Side-chain replacements in a nanobody against an algal WD40 domain

Our target is the anaphase-promoting complex subunit 4 WD40 domain-containing protein from Heterosigma akashiwo, possibly just one domain of it.

Target sequence: MCACTTTLRATSSCNAADVAPDGAAVLTGHQDGGLRFWDVRSGAKVNDIKSLHQSQITSVMYSPDNASTILTNSRDNTLKLVDARTYEVITTMSHPSYRTSYNWSRTTFSPNGAYAAAGSGDGSVFVFDVYDGSVKTILTHHRSAVSSCYWSSSQLMSCDREGFLTLWS

Starting nanobody, numbered sequentially rather than by an antibody scheme: QVQLVETGGGLVQAGGSLRLSCATSGFDLSRSVSGWYRQAPGKERELVASIYVNGLTRYADSVKGRFTISRDNAKNTISLEMNSLKPDDTAVYYCNIQDEDKIFEFNWGQGTQVTVSS

A model of the two together, with the target as the first chain:
């Protein structure tokens, strides 16, 4: 039996969340393209970046350097790197062939925080350099839309609409 | 073959300074992402400072303004200047290098202990 300890209320549907390493802050990405920051103890909204993206945010993730930056993905077919202290966009990442297919599409940082991996509707996995925005590589194997990527240690993983999981090395 | 060797750790009083050095071989540092990580007992390893291929540096909030990462491509070294040290900085410090052309190869040193006494 689970019990709710705190409820946080936003004016737009939440598609993605992440928690700061110290557990004190929560980050949420929303249907209205906004990125919101919450204090866990008080339940109060600490900040709100309205219209960060031009469409739904599908994924949010704190960077592995103790959360100095945030990676976002959106149905506007871009990723953004956002400074977690200033709330300014550092980098916008895109490519003509990169398409986000789902409101729940999940993107990830590399372990050192230098890259972002993102699955595309055509089955490609894009790896972007997060600070210059360039495409480092496009990984091809999946035959349907890639909905989720996870990058732990030296192992990048991706999964697609048809239930296939690919391990890259 | 690739190698990373950290040096410069030790015991220091709070408020003191240390300079860590990572001697590298088998890397082109001008084409690598370099970083320093630390791990205190019972805690997860955390990224402390990084320097990207283009020279951009990033720091964890807990060390910003006190620590400086640098690299010397000619000497194949990565350094971490640590000033105003606090007991909370006590940890094993590791350097890490990732060649931009080998996005799946994250290379670690063996670590060097830093202990800050109050």
């Amino acid at each position: 039996m689970c019990a709710c300890t705190t409820t946080l209320r936003a004016t737009s549907s939440c598609n993605a969340a992440d928690v700061a390493p110290d557990g004190a802050a929560v980050l949420t990405g929303h249907q209205d393209g906004g990125l919101r920051f919450w204090d866990v103890r008080s339940g109060a909204k600490v900040n709100d970046i309205k219209s960060l993206h031009q469409s739904q945010i599908t994924s949010v993730m704190y960077s592995p350097d103790n959360a100095s930056t945030i990676l976002t993905n959106s149905r506007d077919n871009t990723l953004k790197l956002v400074d977690a202290r200033t709330y300014e966009v550092i980098t916008t990442m895109s490519h003509p062939s990169y398409r986000t297919s789902y409101n729940w599409s999940r993107t990830t940082f590399s372990p050192n925080g230098a890259y972002a991996a993102a699955g595309s509707g055509d089955g490609s996995v894009f790896v972007f350099d997060v600070y210059d925005g360039s495409v480092k590589t496009i990984l091809t194997h999946h035959r349907s839309a890639v909905s989720s990527c996870y990058w732990s240690s030296s192992q990048l993983m991706s999964c697609d609409r048809e239930g296939f999981l690919t391990l890259w090395s | 073959q690739v190698q990373l060797v950290e040096t410069g750790g030790g015991l220091v009083q709070a408020g003191g300074s240390l300079r860590l050095s990572c001697a590298t071989s088998g890397f082109d540092l001008s084409r690598s992402v370099s970083g320093w990580y630390r791990q205190a007992p019972g805690k997860e390893r955390e990224l402390v400072a990084s320097i990207y291929v283009n020279g951009l540096t990033r720091y964890a909030d807990s060390v910003k303004g006190r620590f400086t990462i640098s690299r010397d491509n000619a000497k194949n070294t990565i350094s971490l200047e640590m000033n105003s040290l606090k007991p909370d900085d006590t940890a094993v410090y590791y350097c890490n290098i990732q060649d931009e052309d080998k996005i799946f190869e994250f290379n670690w040193g063996q670590g060097t202990q830093v202990t800050v006494s109050s």

Every structure and every verdict here comes from computation, and none from a measurement of binding.

We begin with a mutant carrying N54Q and E100S. The binder's Asn54, in CDR2, has no steady partner, while Glu100, in CDR3, forms a salt bridge with the target's Lys136. According to the prediction, this mutant binds better than the starting design. Gln54 hydrogen-bonds to the target's Asp129, and Ser100 only grazes Tyr115 and Lys136. Glutamine's extra reach may outweigh the lost salt bridge, but we cannot divide the credit. Both replacements go into the best design so far, which we call the reference.

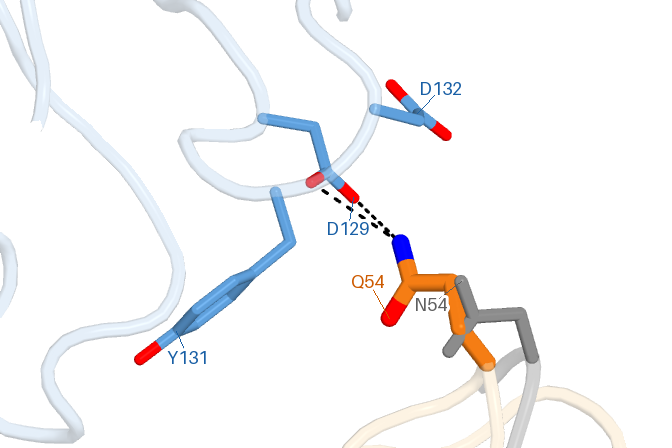
N54Q near the target's Asp129, Tyr131 and Asp132, with the old side chain gray, the new one orange and target residues blue. The close-ups each come from a single predicted structure, whose polar contacts are dashed; the description keeps to bonds found in a majority of the models.

Next comes Y52R, in CDR2. Tyr52 rests against the target's Gly113, Ala114 and Tyr131 and hydrogen-bonds to the backbone of Asn112. Computational scoring places the mutant far below the reference. No reliable complex emerges, so we have no new contacts to inspect. Presumably a flexible, charged chain is a poor substitute for a ring on this largely nonpolar patch.

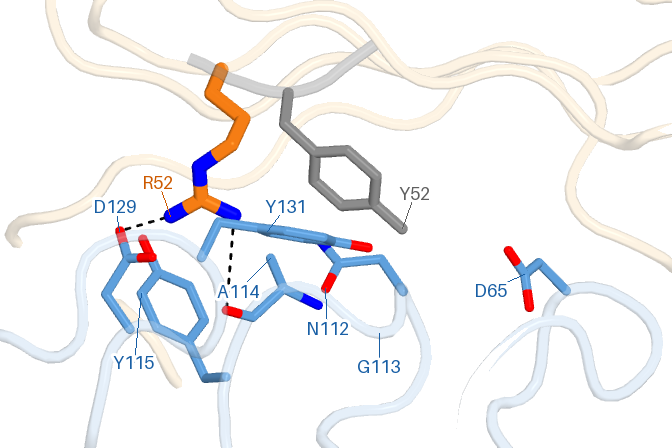
Y52R with the target's Asn112, Gly113, Ala114 and Tyr131.

Now take V33H together with F104M. Val33, in CDR1, sits against the target's Asn112 and Ala114. Phe104, in CDR3, lies among its Trp151, Leu156, Trp168 and Ser169. Following these replacements, the complex shows impaired binding in the prediction. His33 gains a hydrogen bond to the target's Tyr115 but leaves Asn112, and Met104 reaches Leu139 but loses both tryptophans. Giving up that aromatic packing is a plausible cost, though either change could be responsible.

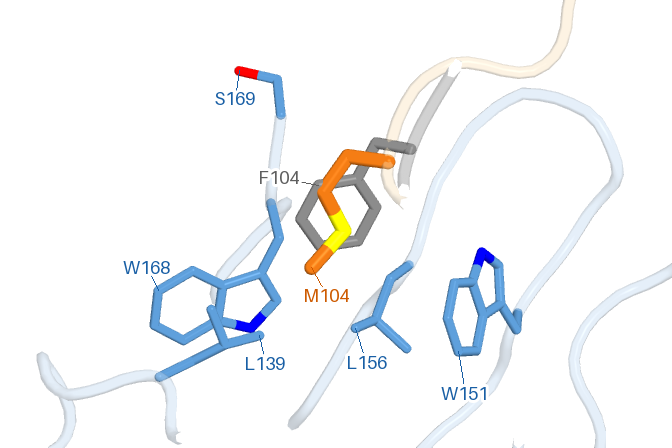
F104M with the target's Leu139, Trp151, Leu156 and Trp168.

With L56D we return to CDR2, where Leu56 leans on the target's Tyr131. After this replacement, the predicted affinity is lower than the reference's. Aspartate hardly reaches the ring, and the binder also loses the hydrogen bonds from Gln54 to the target's Asp129 and from Arg58 to the backbone of its Ser68. A short, charged group probably cannot supply the nonpolar contact that steadies this loop.

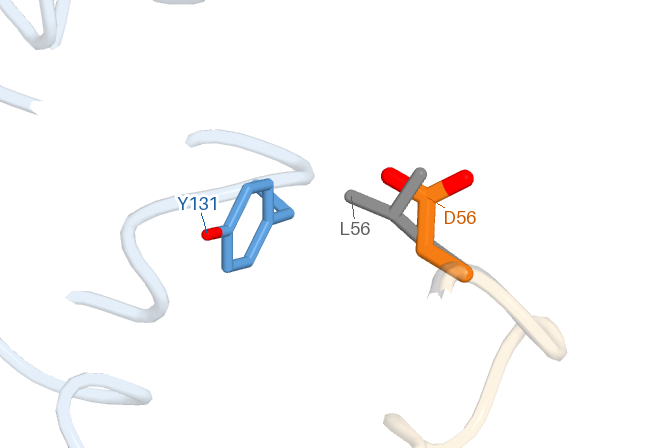
L56D beside the target's Tyr131.

Consider S100F, at a serine that only brushes the target's Tyr115 and Lys136. With phenylalanine here, the binder is expected to hold the target far less firmly, and the model finds no convincing arrangement of the pair. A lightly touching residue does not necessarily mark a cavity waiting to be filled. Flexible glutamate was accommodated here, so the trouble may be the ring's rigid bulk in polar surroundings.

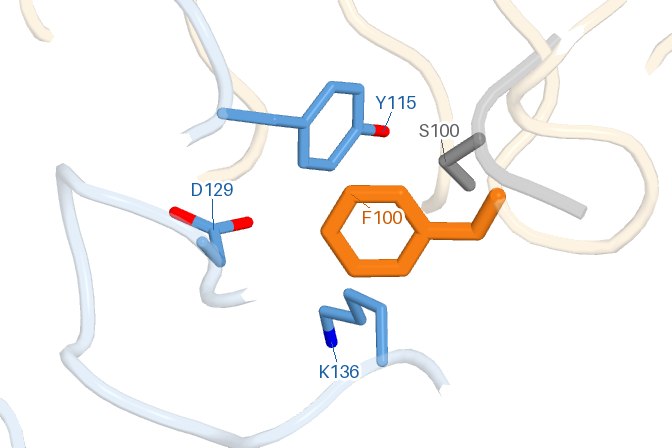
S100F with the target's Tyr115, Asp129 and Lys136.

Y52F removes just the hydroxyl from Tyr52, the residue that contacts the target's Gly113, Ala114 and Tyr131 and hydrogen-bonds to the Asn112 backbone. The prediction has this mutant binding better than the reference. Phe52 keeps the ring's packing without the hydrogen bond. The likely lesson is that the ring does the useful work, and that a polar group must earn back the cost of shedding its water. Y52F is carried forward.

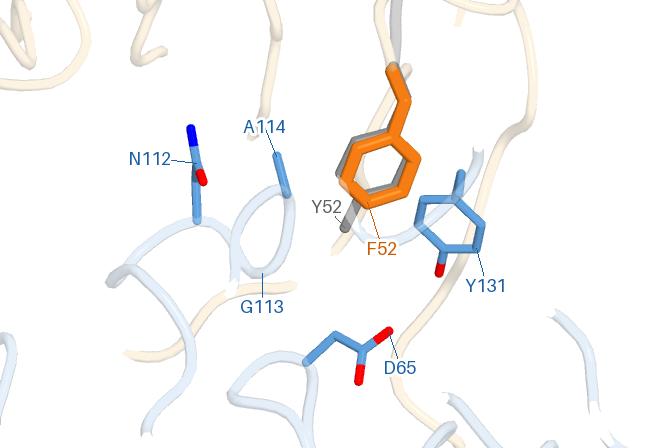
Y52F with the target's Asn112, Gly113, Ala114 and Tyr131.

We turn to V33K, which puts lysine in place of the valine nestled against the target's Asn112 and Ala114. Computed scoring puts it far beneath the reference, and no trustworthy complex is obtained. Valine is compact and nonpolar, so we can infer that this spot lacks either room for a long chain or a partner for its charge.

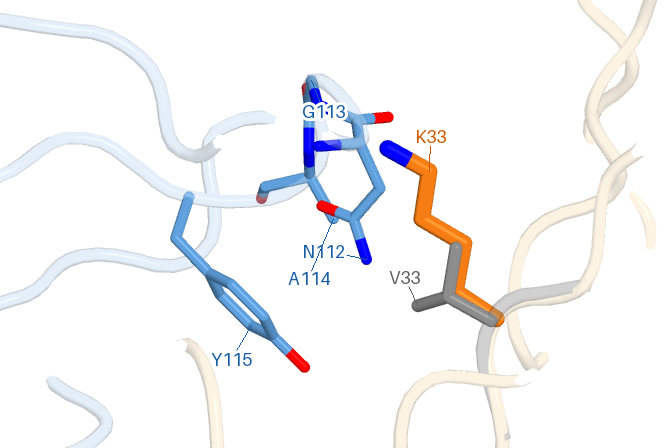
V33K laid onto the earlier design's pose, near the target's Asn112, Ala114 and Tyr115.

L56I exchanges the leucine lying against the target's Tyr131 for its isomer. Following this replacement, the modelled complex shows improved binding. Ile56 touches the same tyrosine, and over in CDR3 the backbone of Ser100 gains a hydrogen bond to the target's Lys136. Branching closer to the backbone may help set the loop's shape, although the local contacts do not explain the gain. L56I joins the reference.

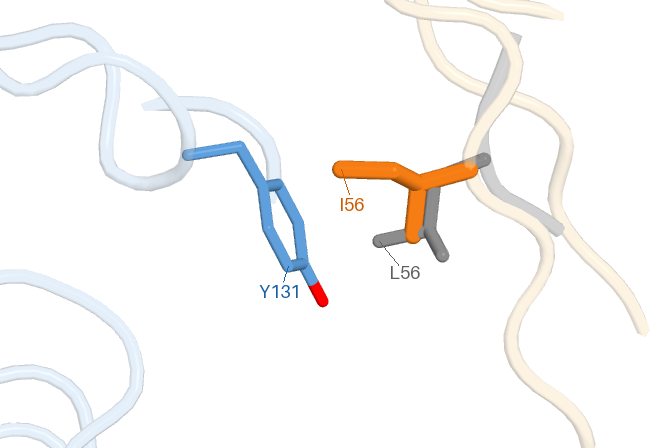
L56I beside the target's Tyr131.

Our next mutant is F52L, at the ring that covers the target's Gly113, Ala114 and Tyr131. After this change, the computed affinity is much lower. Leucine keeps Ala114 and Tyr131 but misses Gly113. Nearby in the binder, Gln54 loses a hydrogen bond to the target's Asp132, and Arg58 loses its salt bridge with Asp83. Being hydrophobic is apparently not enough, and a flat ring may help position the rest of CDR2.

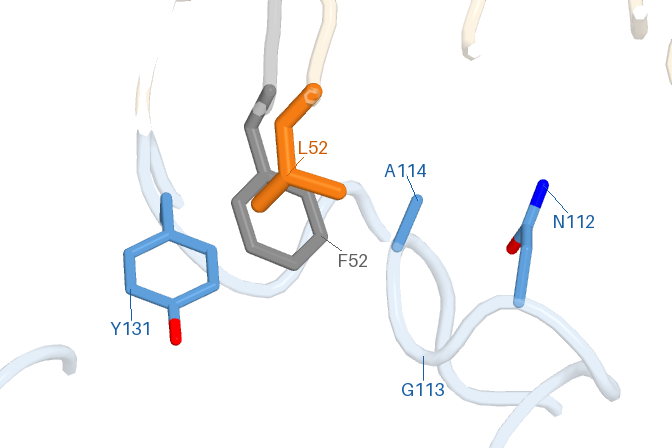
F52L with the target's Gly113, Ala114 and Tyr131.

F104Y adds a hydroxyl to the ring lodged among the target's Trp151, Leu156, Trp168 and Ser169. With it, the binder is predicted to grip the target much less firmly. Tyr104 hydrogen-bonds to the Ser169 backbone and touches Leu139, but leaves Trp151. Meanwhile the binder's Arg58 loses its bonds to the target's Ser68 and Asp83. Accommodating the hydroxyl seems to shift the binder, so one new hydrogen bond comes at a high price.

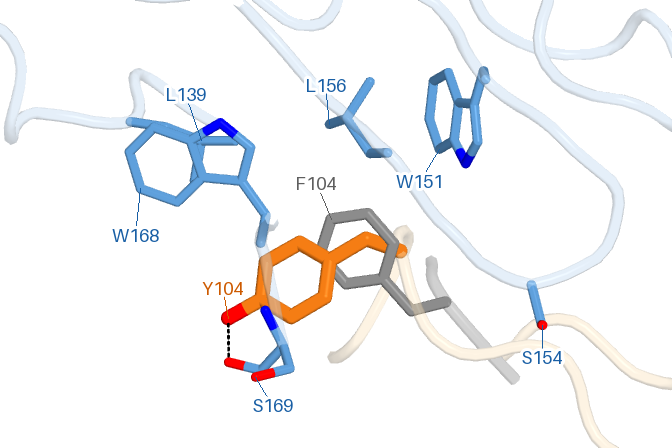
F104Y with the target's Leu139, Trp151, Trp168 and Ser169.

That brings us to R58I, in CDR2. Arg58 hydrogen-bonds to the target's Ser68, including its backbone, forms a salt bridge with Asp83 and lies against Tyr131. According to the prediction, the mutant binds far worse than the reference. Ile58 merely rests on the target's Asp65, and CDR3 gives up contacts with Tyr115, Lys136 and Trp151. Isoleucine has neither arginine's reach nor its charge and hydrogen-bond donors, which probably explains the loss.

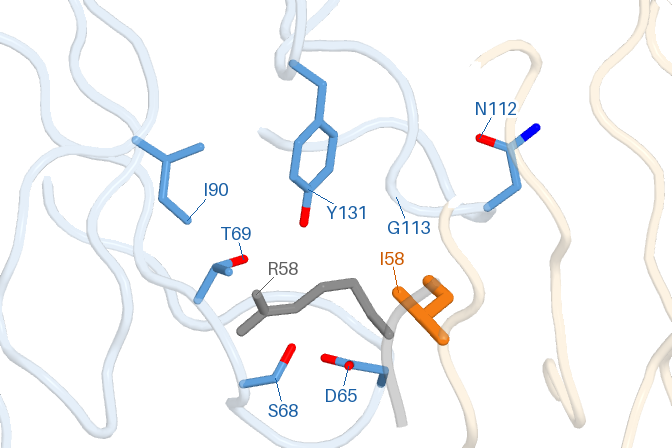
R58I with the target's Asp65, Ser68, Thr69 and Tyr131.

F104G and F106E together alter both phenylalanines of CDR3. Phe104 occupies the target's pocket by Trp151 and Trp168, and Phe106 lies over its Pro111, Asn112 and Ser154. Scoring of the model ranks this mutant far below the reference, with no dependable placement on the target. Glycine would leave the pocket empty and glutamate would put charge where a ring had packed, but we cannot say which matters more.

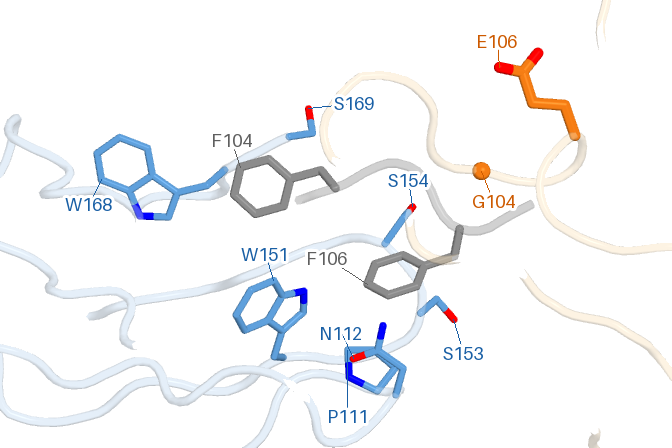
F104G and F106E laid onto the earlier design's pose, with the target's Pro111, Asn112, Trp151 and Trp168.

Here F52L is paired with F106N. Phe52 contacts the target's Gly113, Ala114 and Tyr131, and Phe106 its Pro111, Asn112 and Ser154. Following the two replacements, predicted binding is severely impaired. Leu52 again misses Gly113, while Asn106 abandons the ring's partners and just skims Ser153. That lost packing looks unfavorable, but F52L already does great damage alone, so the cost of F106N remains uncertain.

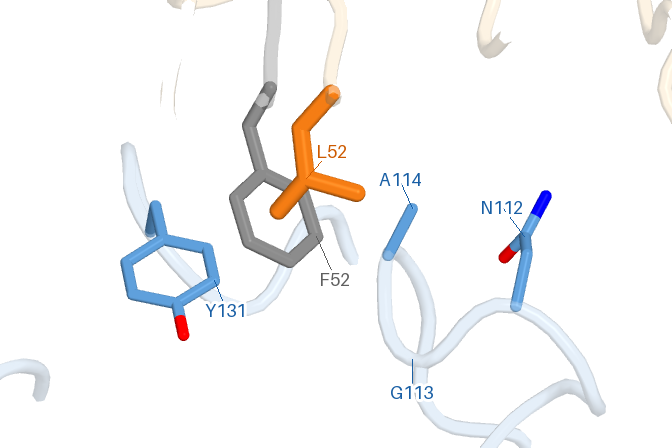
F52L with the target's Asn112, Gly113, Ala114 and Tyr131.

V33S swaps the valine against the target's Asn112 and Ala114 for something smaller and polar. After the swap, the expected affinity is far lower. Serine makes only glancing contact with either residue, and the binder's Gln98 loses its hydrogen bond to the target's Tyr115. Taken with lysine, this suggests a snug site that needs a modest amount of nonpolar bulk.

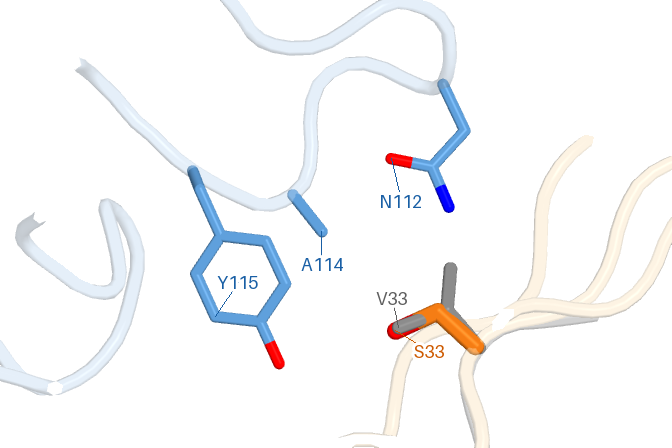
V33S with the target's Asn112, Ala114 and Tyr115.

Now we combine Q54N with F104R. In the reference, Gln54 hydrogen-bonds to the target's Asp129 and Asp132 and touches Tyr131, while Phe104 fills the pocket between Trp151, Leu156 and Trp168. With both replacements, the modelled binder holds the target far less firmly, and its position cannot be established with confidence. The starting design formed a complex with Asn54, so a charge in the hydrophobic pocket is the stronger suspect, though it is not tested alone.

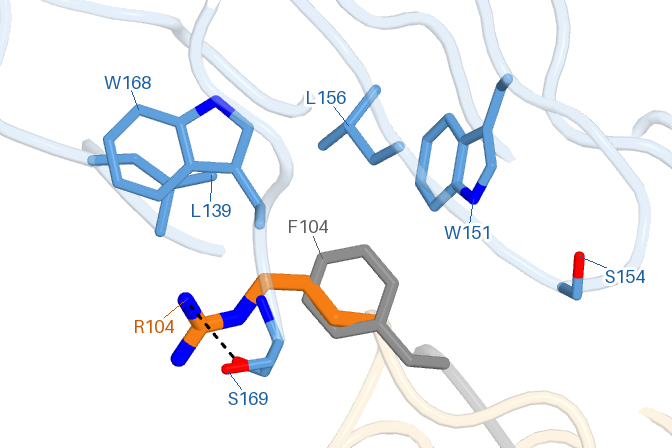
F104R with the target's Trp151, Leu156, Trp168 and Ser169.

I56V trims one carbon from the isoleucine touching the target's Tyr131. The prediction is that this mutant binds about as well as the reference. Valine retains the tyrosine contact and, like isoleucine, branches next to the backbone, so that shape may count for more than length. The reference keeps Ile56.

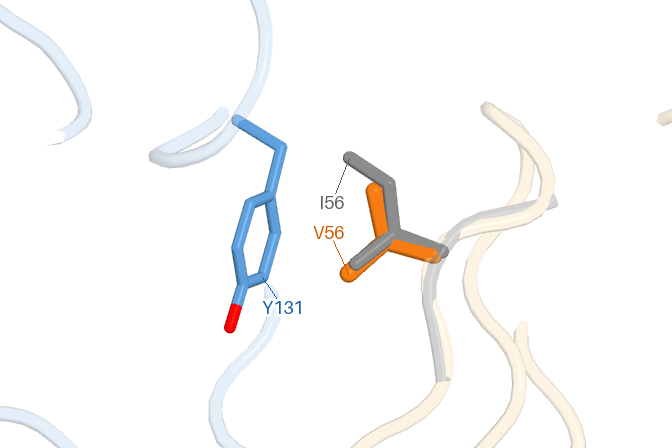
I56V beside the target's Tyr131.

Take Y59R along with F104L. Tyr59, in CDR2, lightly touches the target's Asp65 and Ser68, and Phe104 sits in the tryptophan-lined pocket. Computed scoring sets this mutant far below the reference. Arg59 scarcely meets Asp65, and Leu104 gains Leu139 but loses Trp151. The binder's Arg58 also trades its salt bridge with the target's Asp83 for one with Asp65. Methionine and tyrosine at 104 lost Trp151 too, which casts suspicion on F104L without clearing Y59R.

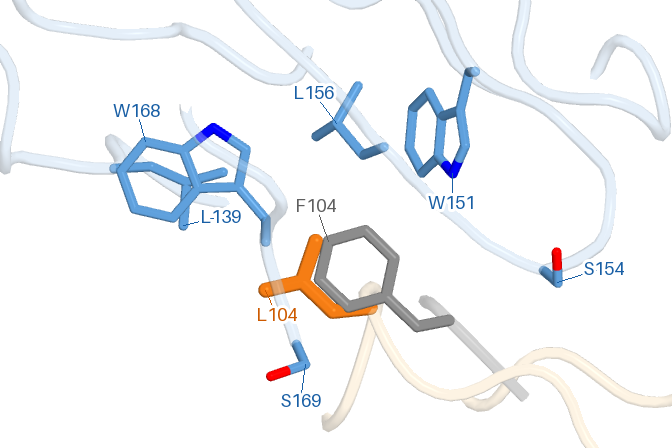
F104L with the target's Leu139, Trp151, Leu156 and Trp168.

The best design overall therefore carries Y52F, N54Q, L56I and E100S. It is predicted to bind far better than the starting nanobody, and its interface is modelled with confidence.

Final sequence: QVQLVETGGGLVQAGGSLRLSCATSGFDLSRSVSGWYRQAPGKERELVASIFVQGITRYADSVKGRFTISRDNAKNTISLEMNSLKPDDTAVYYCNIQDSDKIFEFNWGQGTQVTVSS

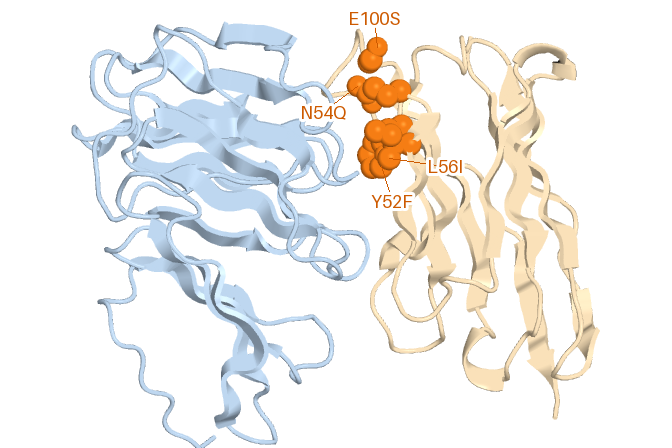
The whole final complex, with the target pale blue, the binder pale orange and the side chains that differ from the start shown as orange spheres.

So what does this target want from a binder? In CDR2, the predictions favor phenylalanine at 52 over the target's Gly113, Ala114 and Tyr131, a branched nonpolar residue such as isoleucine or valine at 56, and arginine at 58 to reach its Ser68 and Asp83. Glutamine at 54 suits the target's Asp129 and Asp132, although its benefit is seen only alongside serine at 100. In CDR1, they favor compact valine at 33.

In CDR3, they favor phenylalanine at 104 in the target's tryptophan-lined pocket, and, on less direct evidence, phenylalanine at 106 over its Pro111. The binder's Gln98 and Ile103 meet the target's Tyr115, and framework Leu47 meets its Pro64 and Asp65, but these positions remain untested.

The predictions argue against charge on the nonpolar contacts at 33, 52 and 56, against shrinking 33 or 52, against a bulky ring at 100, and against disturbing Arg58 or Phe104. They also caution against adding a hydroxyl just to gain a hydrogen bond, since at both 52 and 104 the plain phenyl ring is preferred.